The target is the bacterial putative metal-dependent hydrolase DLM86_02200.

Target sequence: MDERRYPIGKFVWEGDAPPSRRAAWIDDIAVLPDRLAAAVGGLDEDGLDTPYREGGWTVRQVVHHVADSHMQSYARFKLALTEDNPTIKPYAEGRWALLEDGFRAPVGVSLTLIGALHERWAILLRAMDDADFARTFVHPETGRTLRLDYTLGLYAWHGKHHTAHIASLRERAGL

Starting minibinder sequence: MSLESVDYEELRAMLEDDEKRREGFRILAELDKQVEERGGNVDEEIIQQLKDAFETYLENTNDSGYFATYANNFVDKYQ

Modelled complex:
């Protein structure tokens, strides 16, 4: 069961993000839209509505979740770059996944959204310097301050993580 | 709320409930901050209750982002 939840392992923060590591994570952000589109390519509606694990989201919900999650993270980057340690507004991703556009919408809508979003995100990330990556925001539900370099690593992993959920399901189920 | 005064059974019930789970996590994060403030000098039974609560969150959520990473880090830290 852990292998189905964490097909590429958990996100590991090593205490810092040197420029070469940040560059690799930015590349991960930049290529995600193509990787995710490839992962769902050729699935019919039954395949899209298959949960990636027992009790988990369907492939369809995973794609829409990536769009929702990465829109939130992108906005948090812009808030942290333009305000001093702003408190962000959290969202209930599990409940969002059950709304009509997360549960039933065609995946192509979110794939298009992710493509445009990640193009802008990559442009932003590549313009950021060391001081920018040290900027922070506050997550009100934990009271913790999160740095943008940490957040970059987390969401580079998050995109690959969910892509792997889809790819590993297809392999297991012959989809 | 202090580490010693928490009703951990009630907290775990919150973490199992879709509507209350996020509030339960907020309480867990506050309790973790109290553990840190004491330098980890906290009864093993309380640490185990916190580990069990974070694991309850992980078992009942589809979340893979920040909260799940936070919970996994706590569980791994207090092995």

All structures here, and the effect of every mutation on binding, are computed predictions rather than measurements.

## Design 1

With the starting binder as the baseline, what do E59Q, Y66W and T69V do together?

They are predicted to weaken binding greatly, leaving no reliable binding pose. In the baseline, Tyr66 in the binder's fourth helix rests against target His139, Thr142 and Leu146 and hydrogen-bonds to Thr142. Binder Glu59 and Thr69 only graze the target, so Y66W is the likeliest cause, though it is not isolated.

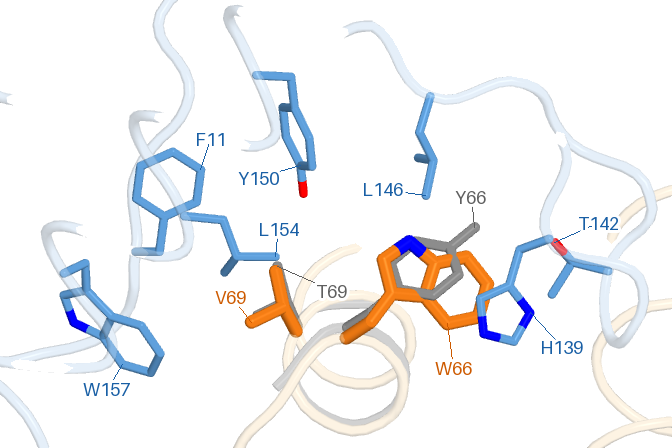
Y66W and T69V near target Phe11, His139, Thr142 and Tyr150, with old side chains gray, new ones orange and target residues blue. In every panel, a dashed line is a polar contact in that particular model; a bond that most other predictions lack is treated as absent in the text.

## Design 2

How does the binder fare with Y66F, F67Q and Y70P?

Binding is predicted to weaken sharply, and the binder cannot be placed with confidence. These three aromatic residues of the fourth helix normally cover target His139, Glu141, Thr142, Arg144 and Leu146. Losing a hydroxyl, losing two rings or putting proline in a helix could each contribute.

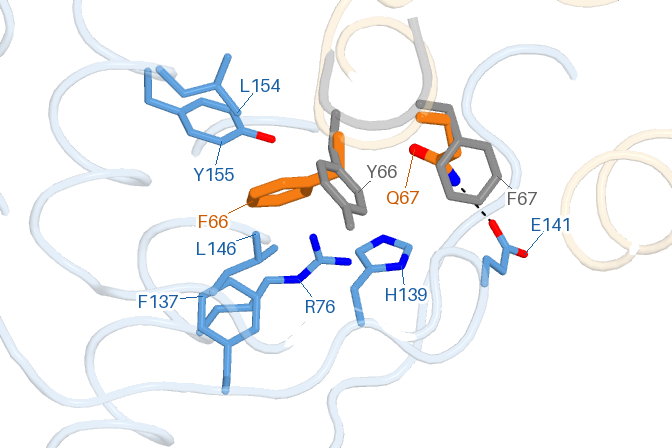
Y66F and F67Q near target His139, Glu141 and Leu146.

## Design 3

What happens with Y66L alone?

This mutation is predicted to weaken binding greatly, and no dependable complex emerges. Leucine is hydrophobic but lacks tyrosine's ring and the hydroxyl that can bond to target Thr142. Hydrophobic character alone seems insufficient here.

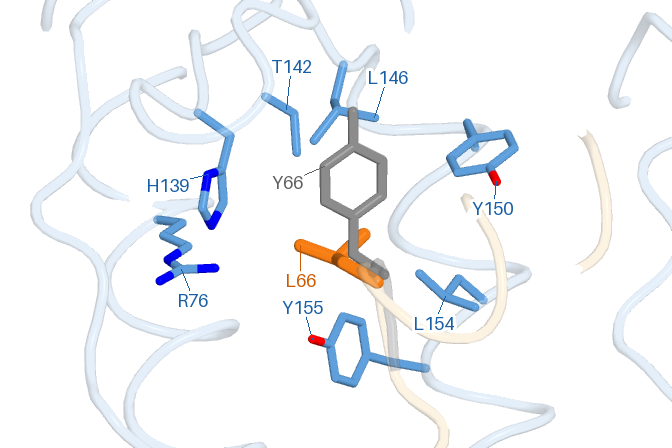
Y66L among target His139, Thr142, Leu146 and Leu154.

## Design 4

What is the effect of E59D, D63E and G65K?

Together they are predicted to weaken binding severely, leaving the pose uncertain. Glu59 lies in the binder's third helix. In the following loop, Asp63 sits against the like-charged target Glu93, and Gly65 brushes target His158. Longer side chains may crowd this loop, but the three effects cannot be separated.

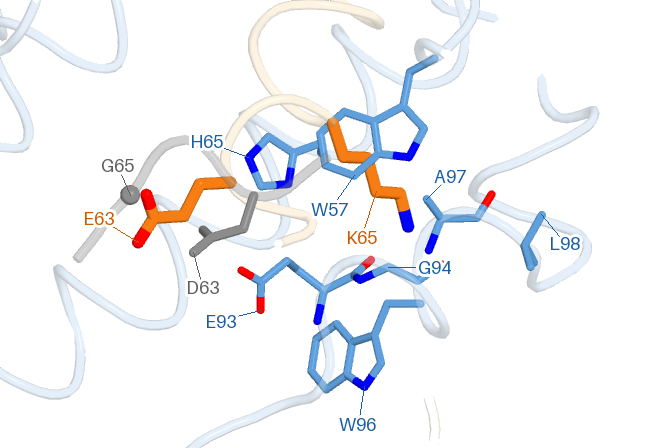
D63E and G65K, overlaid on the baseline pose, near target Trp57, His65 and Glu93.

## Design 5

How does L58W, in the third helix, affect binding?

It is predicted to weaken binding. The backbone hydrogen bond from binder position 58 moves from target Arg5 to Tyr6, and the new ring lies against Tyr6 and Lys10. However, binder Asn72 loses its hydrogen bond to target Tyr6, and binder Arg22 loses contact with target Ala92. These losses may outweigh the added packing.

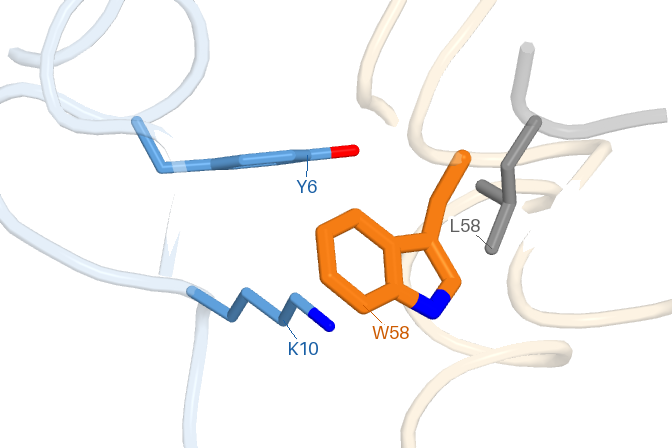
L58W beside target Tyr6 and Lys10.

## Design 6

What does a negative charge, Y66E, do in the fourth helix?

Binding is predicted to weaken. Glu66 still touches target His139 and Leu146 but no longer meets Thr142. Binder Ala29 also parts from Thr142, and binder Glu36 loses its salt bridge to target Arg144, while binder Ser64 gains contact with target Trp157. The contacts do not explain why glutamate costs less than leucine.

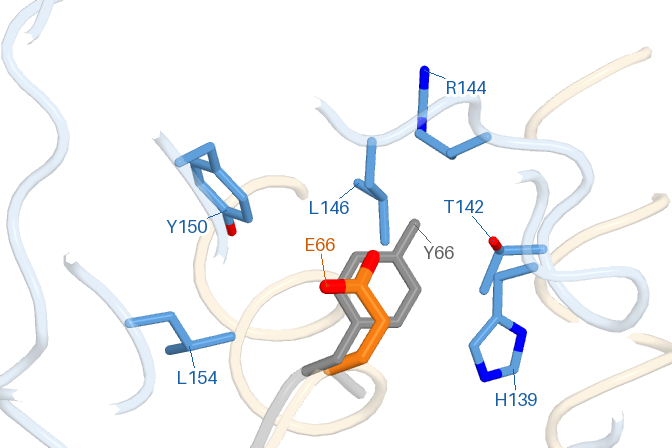
Y66E near target His139, Thr142, Arg144 and Leu146.

## Design 7

What follows from combining L58Q, T61Q and Y66V?

The combination is predicted to weaken binding greatly, with no trustworthy pose. In the baseline, binder Leu58 bonds to target Arg5 through its backbone, and binder Thr61 makes only glancing contact. Given the result with leucine, the still smaller valine at position 66 is a plausible cause.

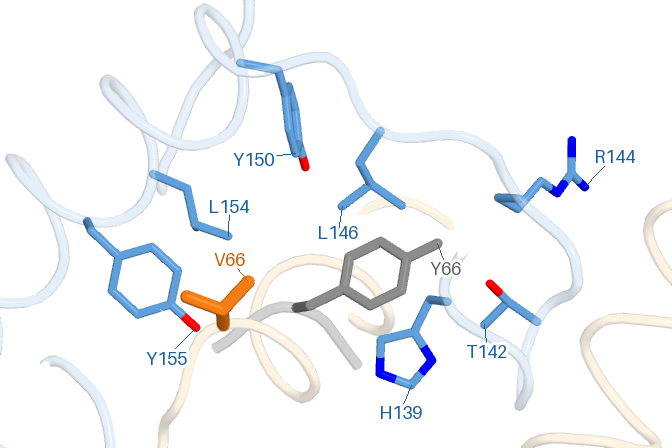
Y66V, overlaid on the baseline pose, near target His139, Thr142 and Leu146.

## Design 8

What does N62Q do in the loop before the fourth helix?

It is predicted to strengthen binding, and this design becomes the baseline. Binder Asn62 hydrogen-bonds to target Arg53 and touches Trp57. Gln62 bonds to the backbone of target Gly55 and Trp57 and lies against Gly56 and Trp57. The extra methylene probably lets the same amide group reach the main chain of this target loop.

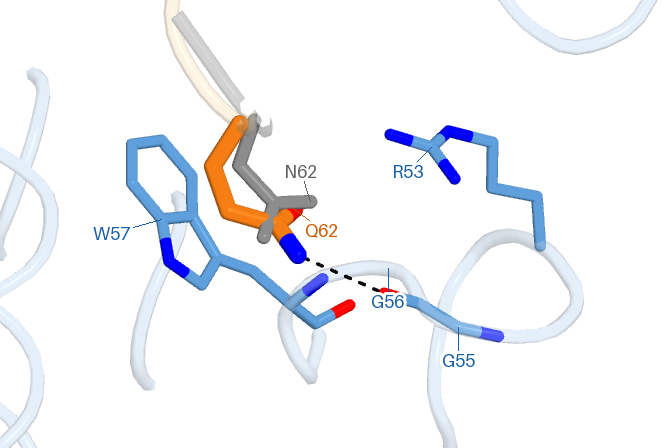
N62Q with target Arg53, Gly55, Gly56 and Trp57.

## Design 9

How does the neighboring mutation T61D fare?

It is predicted to weaken binding greatly, and the binder's placement becomes unreliable. Binder Thr61 only skims target Arg5 and Arg53, so lost contacts explain little. Despite those arginines, an added negative charge may be poorly tolerated in a loop that passes target Glu93.

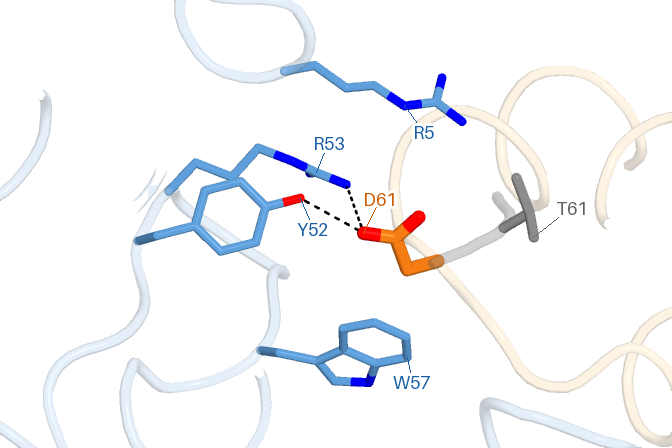
T61D near target Arg5, Tyr52, Arg53 and Trp57.

## Design 10

How does N72W, in the fourth helix, affect binding?

Binding is predicted to strengthen, so N72W joins N62Q in the baseline. Binder Asn72 hydrogen-bonds to target Tyr6 and touches Lys10, whereas tryptophan gives up that bond and rests on Met1 and Lys10. Its broad ring probably suits their long nonpolar segments. Elsewhere, the backbone bond of binder Leu58 shifts from target Arg5 to Tyr6, and binder Arg22 and Gln62 lose some packing.

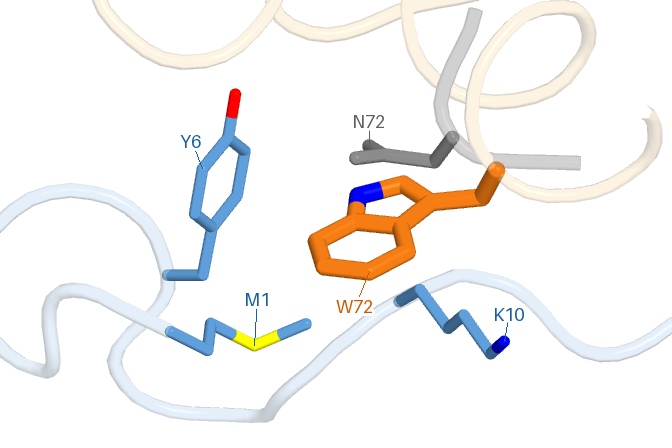
N72W beside target Met1, Tyr6 and Lys10.

## Design 11

What do S5T, K20Q and Y70F do together?

They are predicted to weaken binding sharply, yielding no credible complex. Binder Ser5 and Lys20 have no lasting target contact, while Tyr70 lies against target Thr142 and Arg144 and, in the starting design, hydrogen-bonds to Arg144. This suggests that its hydroxyl matters, although Y70F is not tested alone.

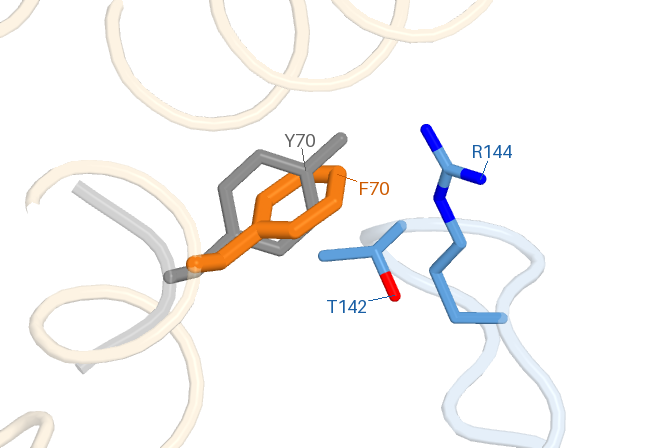
Y70F, overlaid on the baseline pose, beside target Thr142 and Arg144.

## Design 12

What is the effect of V75I, in the fourth helix?

It is predicted to leave binding essentially unchanged and is not kept. Neither valine nor isoleucine consistently touches the target, so the added carbon probably has little to act on.

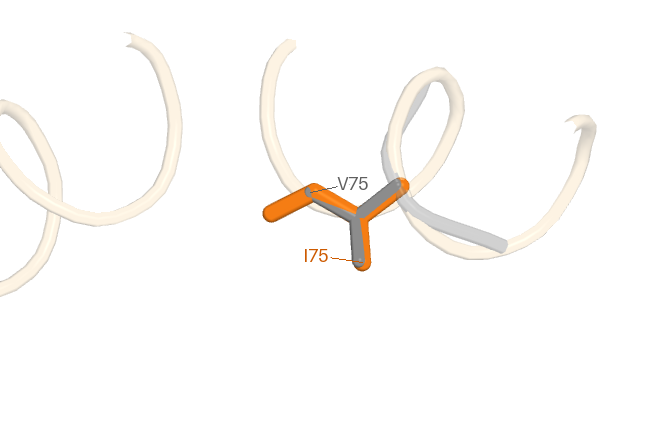
V75I, with no target residue close enough to draw.

## Design 13

How does the binder respond to E16A, D32R and S64G?

The set is predicted to strengthen binding, and all three enter the baseline. Position 16, in the first helix, makes no steady contact. In the second helix, D32R replaces a salt bridge to target Arg144 with a seemingly unfavorable pairing of positive charges.

In the loop, S64G trades packing against target His161 for light contact. The backbones of binder Asn60 and Thr61 gain hydrogen bonds to target Arg53, as Thr61 releases target Arg5 and Gln62 releases Arg53. Binder Arg22 also regains target Ala92. Glycine's flexibility may let the loop settle better, but no single mutation can be credited.

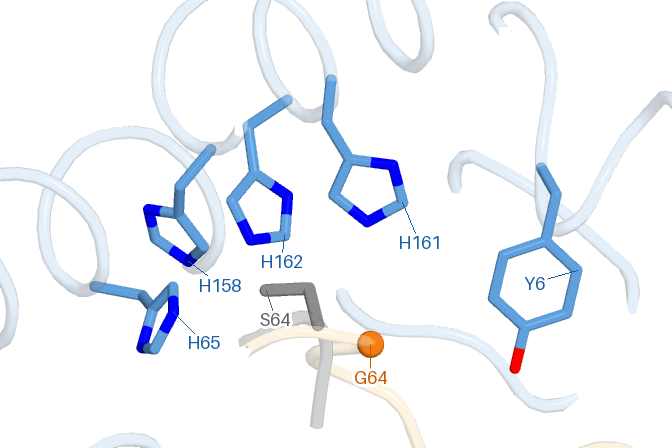
S64G near target Tyr6, His158, His161 and His162.

## Design 14

What happens with T69S, in the fourth helix?

Predicted binding stays about the same, and the baseline stands. Binder Thr69 lightly touches target Phe11, Tyr150 and Leu154. Serine hydrogen-bonds to Tyr150, and binder Asp63 gains contact with target Glu93. The new bond may merely replace one with water.

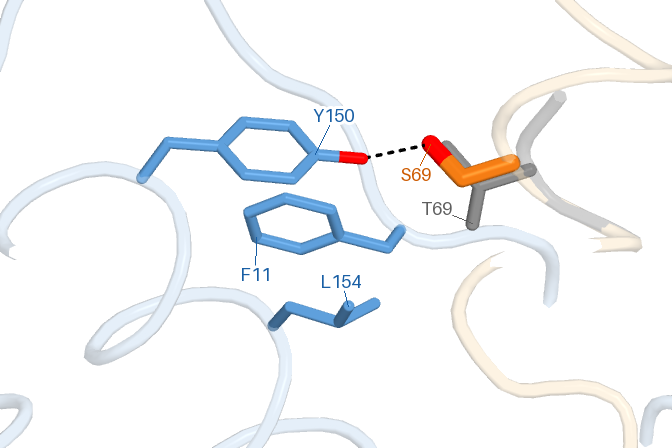
T69S beside target Phe11, Tyr150 and Leu154.

## Design 15

What comes of combining T61D, Y70F and V75I?

Binding is predicted to weaken greatly, with no convincing pose. In the baseline, the backbone of binder Thr61 bonds to target Arg53, and binder Tyr70 covers target Thr142 and Arg144. Since V75I is neutral alone, T61D and perhaps Y70F are the likelier causes.

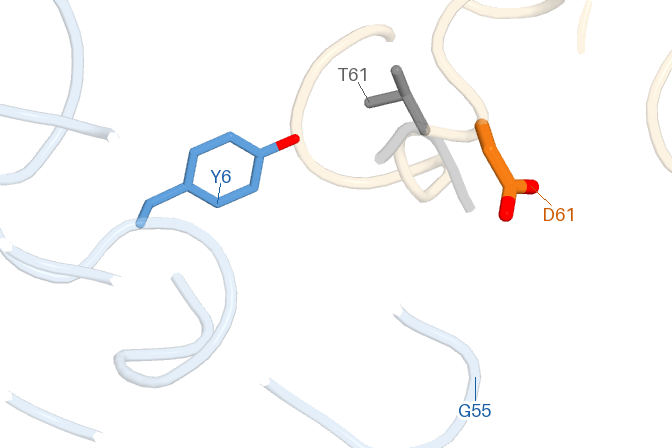
T61D, overlaid on the baseline pose, near target Tyr6 and Gly55.

## Design 16

How do S5T, K33R and T61D fare together?

They are predicted to weaken binding and are not kept. Binder Asp61 retains the backbone bond to target Arg53 but sits near Glu93, consistent with charge repulsion. Binder Leu58 and Asn60 lose their backbone bonds to the target. Binder Thr5 makes no steady contact, while Arg33, in the second helix, bonds to the backbone of target Thr142, which might soften the loss.

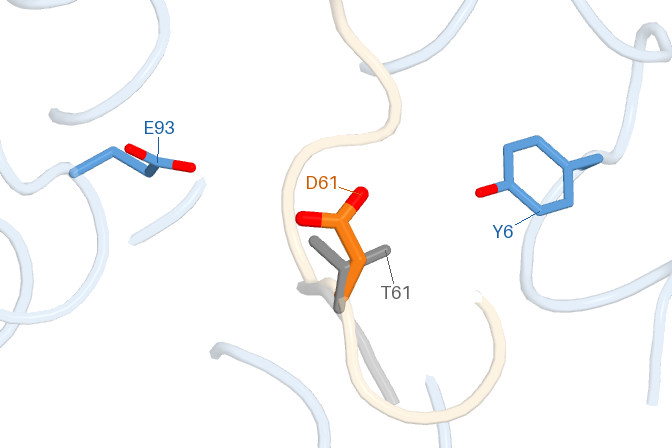
T61D with target Tyr6 and Glu93.

## What the target wants

The best design overall is design 13, carrying E16A, D32R, N62Q, S64G and N72W. It is predicted to bind much more strongly than the starting binder.

Final sequence: MSLESVDYEELRAMLADDEKRREGFRILAELRKQVEERGGNVDEEIIQQLKDAFETYLENTQDGGYFATYAWNFVDKYQ

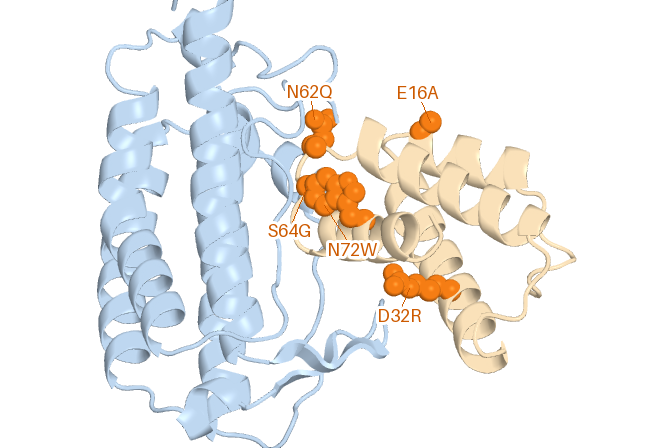
The final complex, with the target pale blue, the binder pale orange and side chains that differ from the start as orange spheres.

The predictions favor an aromatic face on the binder's fourth helix, with Tyr66, Phe67 and Tyr70 covering the target stretch from His139 to Leu146. The evidence is firmest for tyrosine at position 66. They also favor tryptophan at 72, against target Met1, Tyr6 and Lys10, and glutamine at 62, reaching the backbone of target Gly55 and Trp57. Glycine at 64 is supported only as part of a group.

The modelled interface also uses salt bridges from binder Arg22 to target Glu93 and Glu141, from binder Glu36 to target Arg144, and from binder Asp76 to target Lys10. Binder Asp63 hydrogen-bonds to target His65, His158 and His162. None of these binder positions is tested alone.

The predictions disfavor replacing Tyr66, placing aspartate at 61 or tryptophan at 58 and, less certainly, changing Tyr70 or enlarging loop residues 63 and 65.